The surface covered by this binder belongs to a gamma-glutamylcyclotransferase family protein from Rubinisphaera. It is formed mostly by loops and helices, with hydrophobic side chains set among charged ones.

Target sequence: MADATTEYLFVYGTLKRGFCREIALSGQHFVAEVATQPEFHLVDCGSYPGLMRQQPGRSIRGELFAIQPRLWNKLDKIEGTDIGLYRRIPVQLLAPYDNLVVQTYEYLGNPASLRDCGDCWTKQKSG

Starting binder, a 73-residue minibinder: NQFFSHYNSPLEAIAAARFYVFMGGTPKKFAEEALKNVPNLSEEIKEMLEEMKKLETKEDLEKFVEEFKKKLQ

Backbone model:
């Protein structure tokens, strides 16, 4: 059950459960597997994906987390918002989560030579 | 691995460094490994990593990033 101090994050790449950066969300509450309204494309940046707005776009599959608001500062740093690598934006999810205020990270890099990942990032980098 | 694939720009290298340090590493160790393992580094990124090799703490890395941001605008 969410309380008044909870905020919501949509993740679609390496922050997902079972992916290489999942520890950044350690201790936060996984809510559900979800998808966005069809306003995006997902590009392959090598070790991680980039979510970008696109018209026409597609629905992107990912995960919804309920997080403590103080975690935003750490996540923003990891995602490089201050250097312009990603930016935090609101994202509209599909039902049943379509009335939640949810944020995600939009990739701001150059997509020109990057491959499309379809609607779901599944790539794991073996070590 | 997750830190040492191709970098599209210096920004990706900085982000990788930050996460490496978040996981308990140091900027120096990150830079040493990146110079050794990341293919096809641009001269700009190589130079940045050579400077990063001089840094030991999270705080050093963040001061370095602030200086880098001034060069961007």
């Amino acid at each position: 059950m969410a309380d008044a101090t909870t905020e919501y994050l949509f993740v679609y790449g390496t922050l997902k459960r079972g992916f290489c950066r999942e520890i950044a969300l350690s201790g936060q509450h996984f809510v559900a597997e979800v998808a966005t309204q069809p306003e995006f494309h997902l590009v392959d940046c090598g070790s991680y994906p980039g979510l970008m707005r696109q018209q026409p776009g597609r629905s992107i599959r990912g995960e919804l987390f309920a997080i403590q608001p103080r975690l935003w500062n750490k996540l923003d740093k990891i995602e490089g918002t201050d250097i312009g690598l990603y930016r935090r934006i609101p994202v509209q999810l599909l039902a049943p989560y379509d009335n939640l205020v949810v944020q995600t990270y939009e990739y701001l890099g150059n997509p020109a030579s990057l491959r499309d990942c379809g609607d779901c990032w599944t790539k794991q980098k073996s070590g | 691995n997750q830190f040492f694939s191709h970098y599209n720009s210096p920004l990706e290298a900085i982000a990788a460094a930050r996460f490496y340090v978040f996981m308990g590493g140091t900027p120096k160790k990150f830079a040493e490994e990146a110079l050794k393992n990341v293919p096809n580094l641009s001269e700009e990124i190589k130079e940045m990593l050579e400077e990063m090799k001089k840094l030991e703490t999270k705080e050093d890395l963040e001061k370095f990033v602030e200086e880098f941001k001034k060069k961007l605008q």

On the target, loop residues C20 and R21 adjoined helical I23 and A24. Another helix supplied K74, K77 and I78, followed by a loop bearing D82, I83 and L85. C45, S47 and Y48 on a further loop, and Y107 on a strand, also lined the site. The binder faced this surface with its N-terminal loop and helices 1 and 4.

All structures and binding outcomes described here were computed, not measured. Each variant was built on the template, meaning the best design up to that point, and compared with it.

## Variant 1: A16Q/F19L

In binder helix 1, A16 grazed target R21, while F19 lay against R21 and I78. The variant scored below the template, which was still the starting design. Q16 gained a hydrogen bond to target S47 as binder S5 lost its own, and binder L11 left target L85. L19 retained only R21, so losing I78 may have contributed.

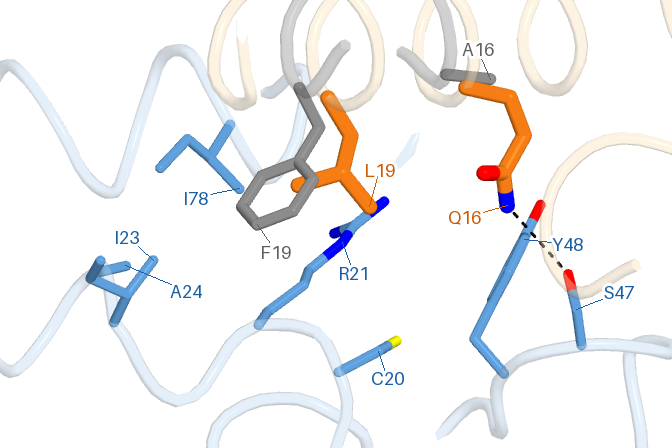
F19L and A16Q near target R21, S47 and I78, with old side chains in gray, new ones in orange and target residues in blue. The close-ups each come from a single predicted structure, whose polar contacts are dashed; the description keeps to bonds found in a majority of the models.

## Variant 2: R18D/V65I

Binder R18, in helix 1, rested on target K77, hydrogen-bonded to its backbone and formed a salt bridge with D82. V65, in helix 4, only brushed target D82 and I83. The pair was computed to be strongly unfavorable, and the binder could not be placed reliably. Plausibly, aspartate could not donate the hydrogen bond and put negative charge near D82, though V65I may have shared the blame.

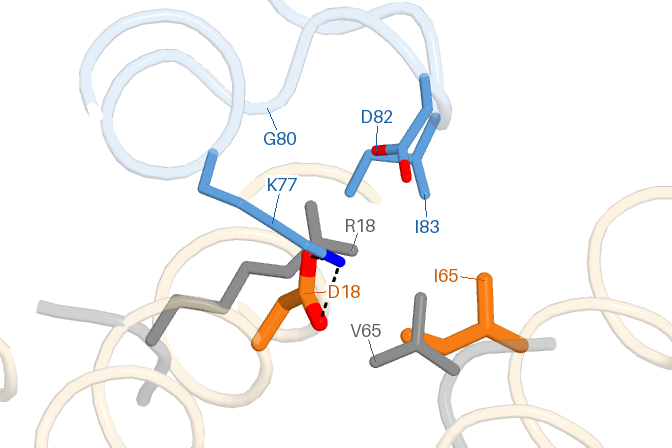
R18D and V65I beside target K77, D82 and I83.

## Variant 3: L11Q/K58E

L11, in binder helix 1, lay against target I83 and L85, whereas K58, in helix 4, had no consistent partner. By the model, this variant was more likely to bind, and it became the template. Q11 kept the leucine's contacts, E58 formed a salt bridge with target K77, and binder F68 settled against target I83. Charge reversal near a lysine offers an explanation, but neither replacement was tested alone.

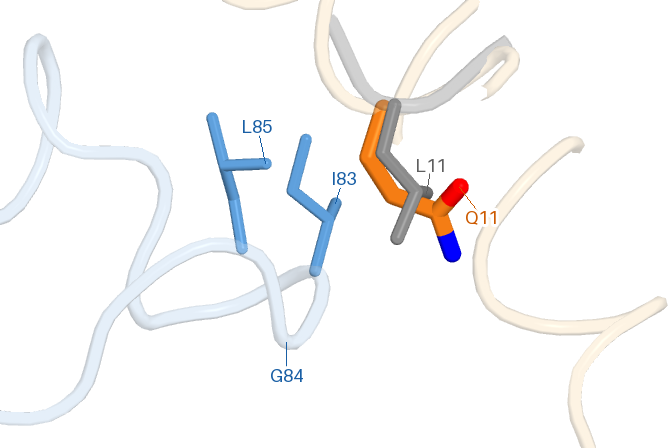
L11Q beside target I83, G84 and L85.

## Variant 4: Q2L

Q2, in the binder's N-terminal loop, touched target C20. With leucine there, the design scored level with the template, which was retained. L2 also touched C20, suggesting that this contact did not need an amide.

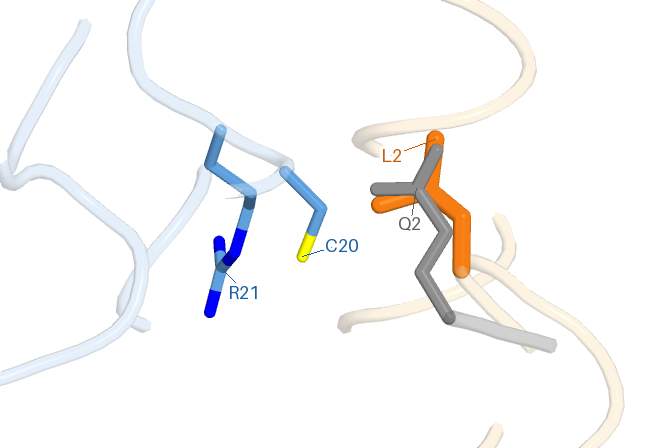
Q2L near target C20 and R21.

## Variant 5: S9L/F19S

Binder loop residue S9 had no stable contact, and F19 bridged target R21 and I78. The two replacements were computed to be unfavorable. L9 found no partner either, while S19 hardly reached R21 and I78. Exchanging a broad ring for a small hydroxyl probably left that patch poorly covered.

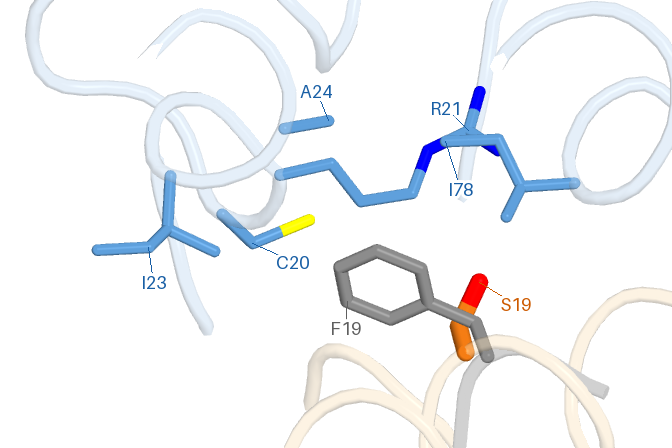
F19S with target R21, I23 and I78.

## Variant 6: S5F/F68Y

In the binder loop, S5 hydrogen-bonded to target S47, and in helix 4, F68 sat against target I83. Predicted binding was essentially unchanged, so the template stayed. F5 lay across target S47 and Y48, while Y68 only skimmed I83. The ring's new contacts may have offset what was lost.

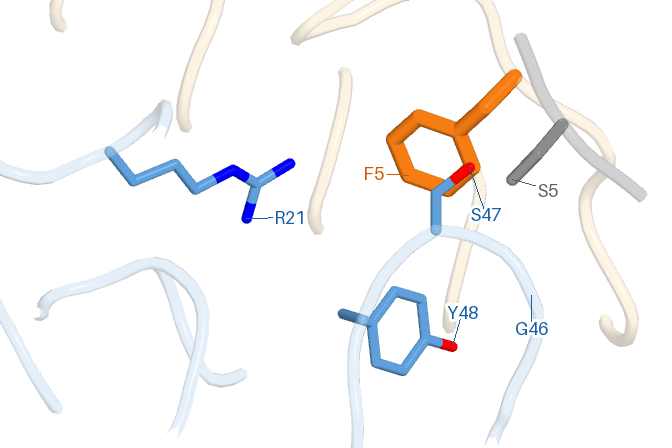
S5F near target S47 and Y48.

## Variant 7: S5L/F19I

This variant replaced binder S5, the hydrogen-bond partner of target S47, and F19, which covered R21 and I78. It scored below the template. L5 made only glancing contact with S47, and I19 held R21 but not I78. The shorter, branched isoleucine apparently could not span the patch, although the lost hydrogen bond may also have mattered.

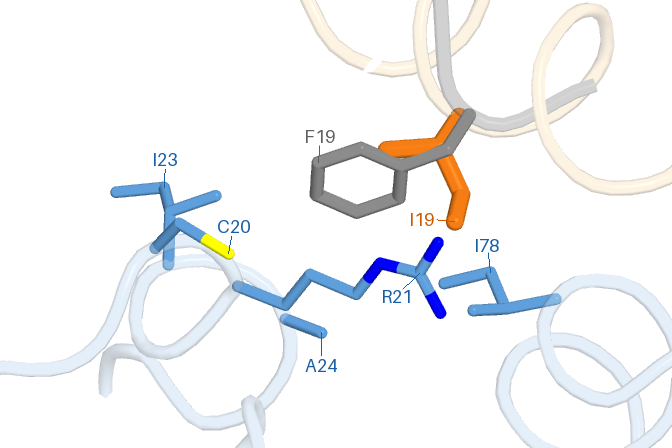
F19I with target R21, I23 and I78.

## Variant 8: Q2W/N8Y

Binder Q2 touched target C20, and N8, also in a loop, hydrogen-bonded to the backbone of target C45. The variant was about as likely to bind as the template, by the model, and was not kept. W2 spread over target C20, R21 and S47 and hydrogen-bonded to the S47 backbone, but Y8 scarcely met C45. Gain and loss may have cancelled, or neither position counted for much.

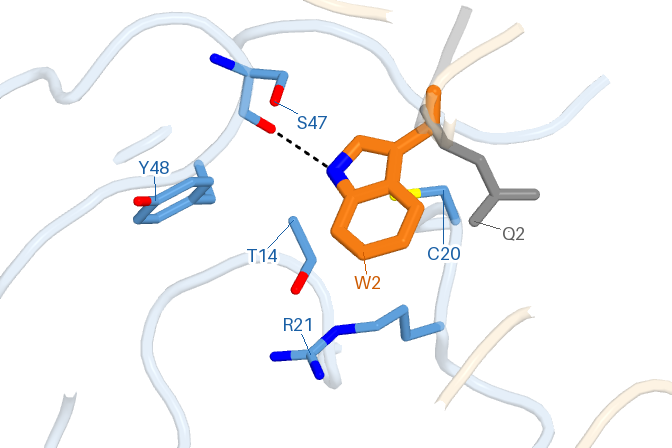
Q2W among target C20, R21 and S47.

## Variant 9: Q2N/S5F

The binder loop was altered at Q2, against target C20, and S5, bonded to target S47. The computed effect was neutral, leaving the template in place. N2 kept the C20 contact and added a hydrogen bond to its backbone, while F5 again covered S47 and Y48. The serine's hydrogen bond thus seemed replaceable.

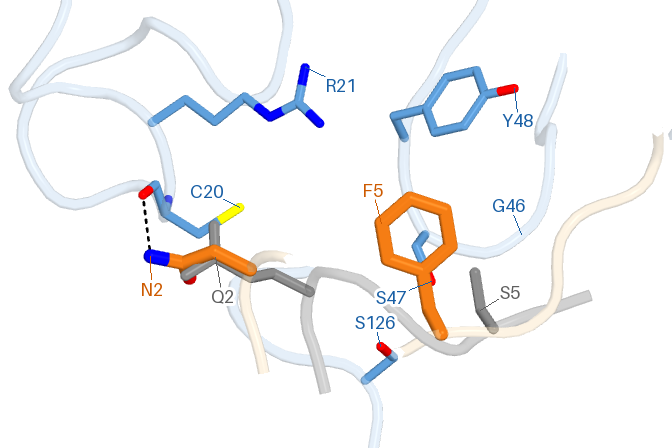
Q2N and S5F near target C20, S47 and Y48.

## Variant 10: Q2D

Binder Q2, the neighbor of target C20, received a negative charge. The design scored on a par with the template and was set aside. D2 still touched C20 and formed no salt bridge with nearby target R21, which may explain why the charge made little difference.

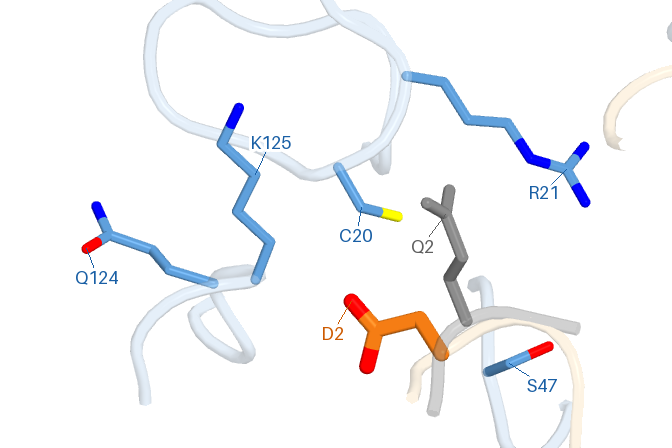
Q2D near target C20, R21 and K125.

## Variant 11: F19M/F22R

Both aromatics belonged to binder helix 1, with F19 on target R21 and I78, and F22 on target I23, A24 and K74. By the model, the variant was less likely to bind. M19 preserved both partners, but R22 gave up the ring's contacts and brought positive charge close to K74. Repulsion was a plausible cause, though methionine may also have been an imperfect substitute.

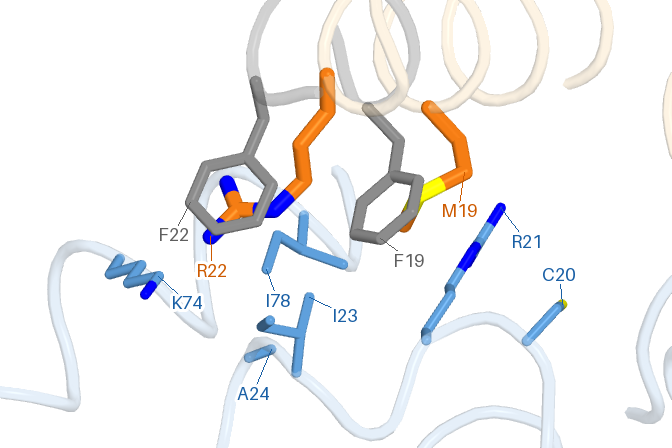
F19M and F22R with target R21, I23, A24, K74 and I78.

## Variant 12: E12Q/V65P

E12, in binder helix 1, leaned on target Y48 and hydrogen-bonded to both Y48 and Y107. V65 lightly touched target D82 and I83. Together the replacements were computed to be unfavorable.

Q12 still touched Y48 but hydrogen-bonded only to Y107, and P65 met I83. Binder E58 lost its salt bridge to target K77, F68 left I83, and E66 was no longer near D82. Proline lacks the backbone NH that a helix uses, so it may have disturbed helix 4, adding to any cost of the lost hydrogen bond.

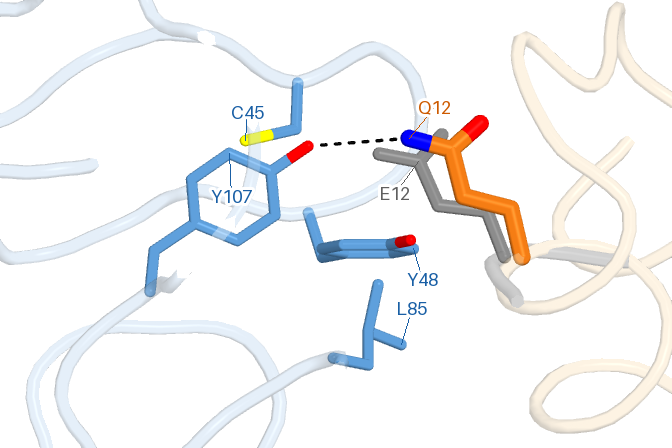
E12Q beside target Y48, L85 and Y107.

## Variant 13: S5E/F19R

Charged residues replaced binder S5, bonded to target S47, and F19, seated on R21 and I78. The result scored below the template. E5 touched S47 and hydrogen-bonded to its backbone. R19 contacted target R21 and Y48, hydrogen-bonded to the I78 backbone and formed a salt bridge with E79, while binder F68 lost I83. These polar gains apparently did not repay the loss of the ring and the like charge beside R21.

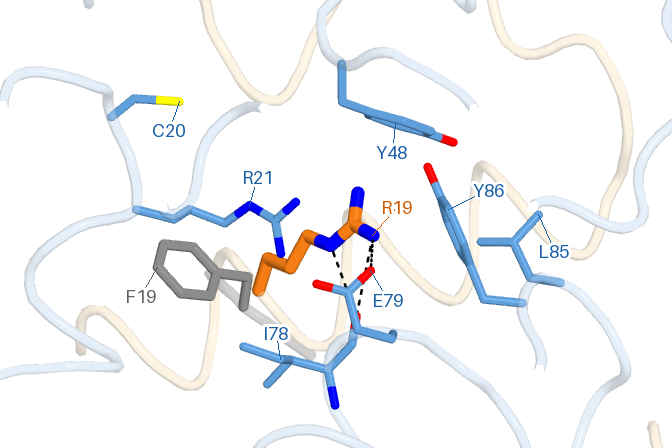
F19R among target R21, Y48, I78 and E79.

## Variant 14: S5T/R18D

Binder S5 hydrogen-bonded to target S47, and R18 linked the K77 backbone with D82. This variant was far less likely to bind, by the model. T5 preserved the bond to S47, whereas D18 still touched K77 but lost both the hydrogen bond and the salt bridge. Binder E62 also drew away from K77. Since position 5 kept its role, removing the arginine was the likelier cause.

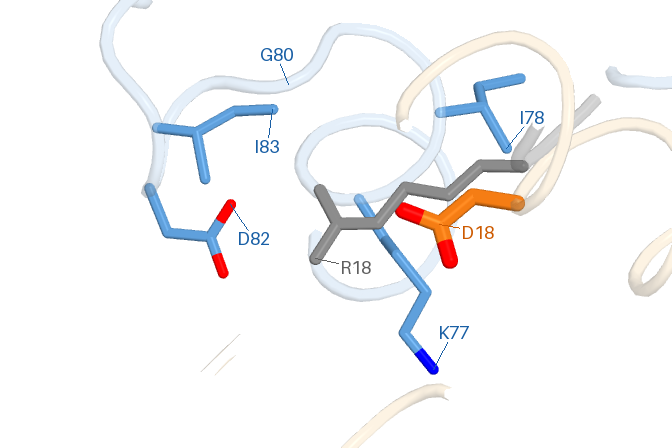
R18D near target K77, I78 and D82.

## Variant 15: F22L/M48L

Binder F22 covered target I23, A24 and K74, while M48, in helix 3, had no regular contact with the target. The variant scored above the template and took its place. L22 retained only K74, and L48 remained away from the target. The contacts did not explain the gain, and neither replacement could be credited separately.

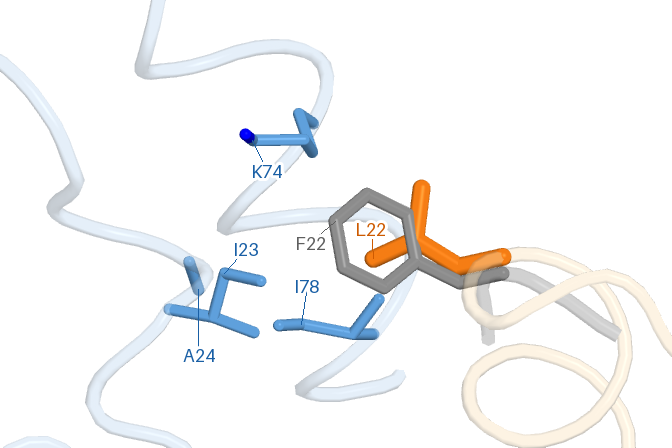
F22L with target I23, A24, K74 and I78.

## Variant 16: N1Q/E62D

N1, at the binder's tip, grazed target S126. E62, in helix 4, lay against target K77, with its charge near that of D82. The computation showed no clear change, and the template was kept. Q1 touched target K125, and the shorter D62 formed a salt bridge with K77. That bridge may have added little because binder E58 already offered the lysine a partner.

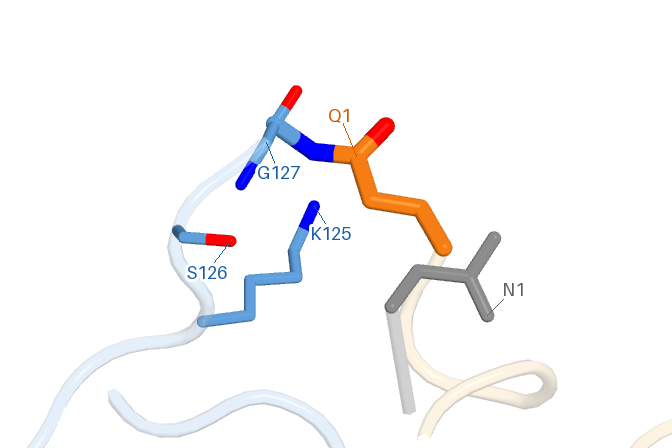
N1Q near target K125, S126 and G127.

## Variant 17: S9D/R18K

Binder S9 now brushed target L85, and R18 still engaged the K77 backbone and D82. The pair was computed to be highly unfavorable, with no dependable placement of the binder. Lysine kept the positive charge but lacked arginine's reach and its flat, branched array of hydrogen-bond donors. That geometry may have been needed to serve both partners, though S9D could also have done harm.

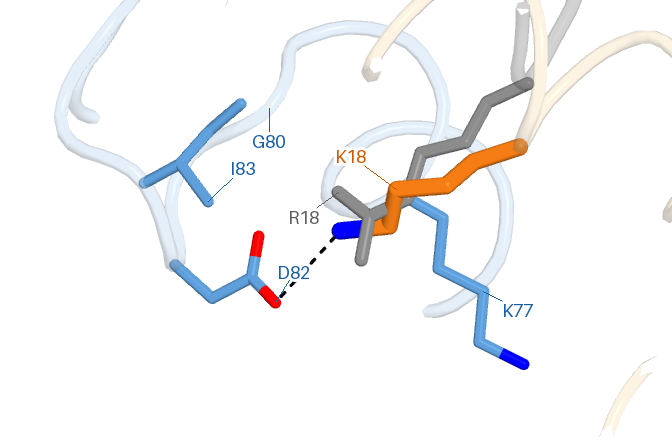
R18K beside target K77, G80 and D82.

## Variant 18: Q2L

Leucine was tried again at binder Q2, which in the current template touched target C20 and S126. The variant scored about the same, so glutamine stayed. L2 kept C20 and lost S126, suggesting that the latter contact contributed little.

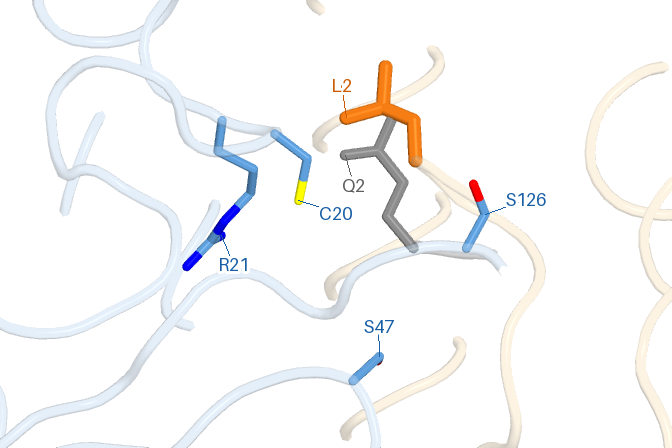
Q2L near target C20, R21 and S126.

## Variant 19: M23I

Binder M23, in helix 1, rested against target I23. With isoleucine, the design was more likely to bind, by the model, and became the template. The new side chain only just reached target I23, so closer contact was not the reason. A less flexible residue may have fitted the binder itself better, but that remained conjecture.

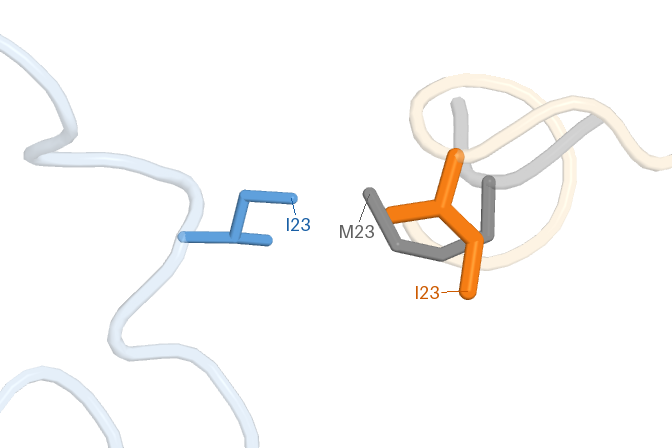
Binder M23I facing target I23.

## The final design and its target

Variant 19 was the best overall, carrying L11Q/F22L/M23I/M48L/K58E. It scored far above the starting design, and its interface was predicted with confidence.

Final sequence: NQFFSHYNSPQEAIAAARFYVLIGGTPKKFAEEALKNVPNLSEEIKELLEEMKKLETEEDLEKFVEEFKKKLQ

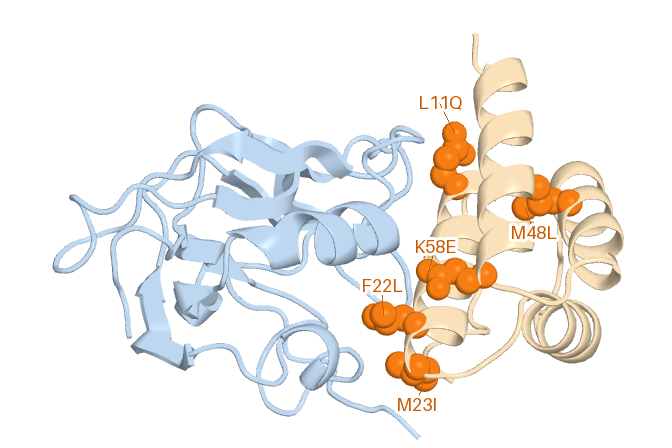
The final complex, with the target in pale blue, the binder in pale orange and side chains that differ from the start as orange spheres.

The predictions favored two anchors in binder helix 1: an arginine at 18, joining the target's K77 backbone to D82, and a phenylalanine at 19, covering target R21, I23 and I78. Every variant that altered either scored lower, far lower for R18, although each carried a second replacement.

Around these, the favored design placed a glutamate at binder position 12 against target Y48 and Y107, and another at 58 against K77, while binder K69 paired with target D82. Binder Q11, I14, F68, K69 and L72 surrounded target I83. Medium-sized aliphatic residues suited binder positions 22 and 23, with isoleucine at 23 the only gain traced to a single replacement.

Binder position 2 tolerated varied side chains, and added contacts in the N-terminal loop brought no predicted benefit. With the caveat that they came from paired replacements, the predictions argued against an acid or lysine at binder position 18, a smaller or charged residue at 19, positive charge at 22 beside target K74, and proline within helix 4.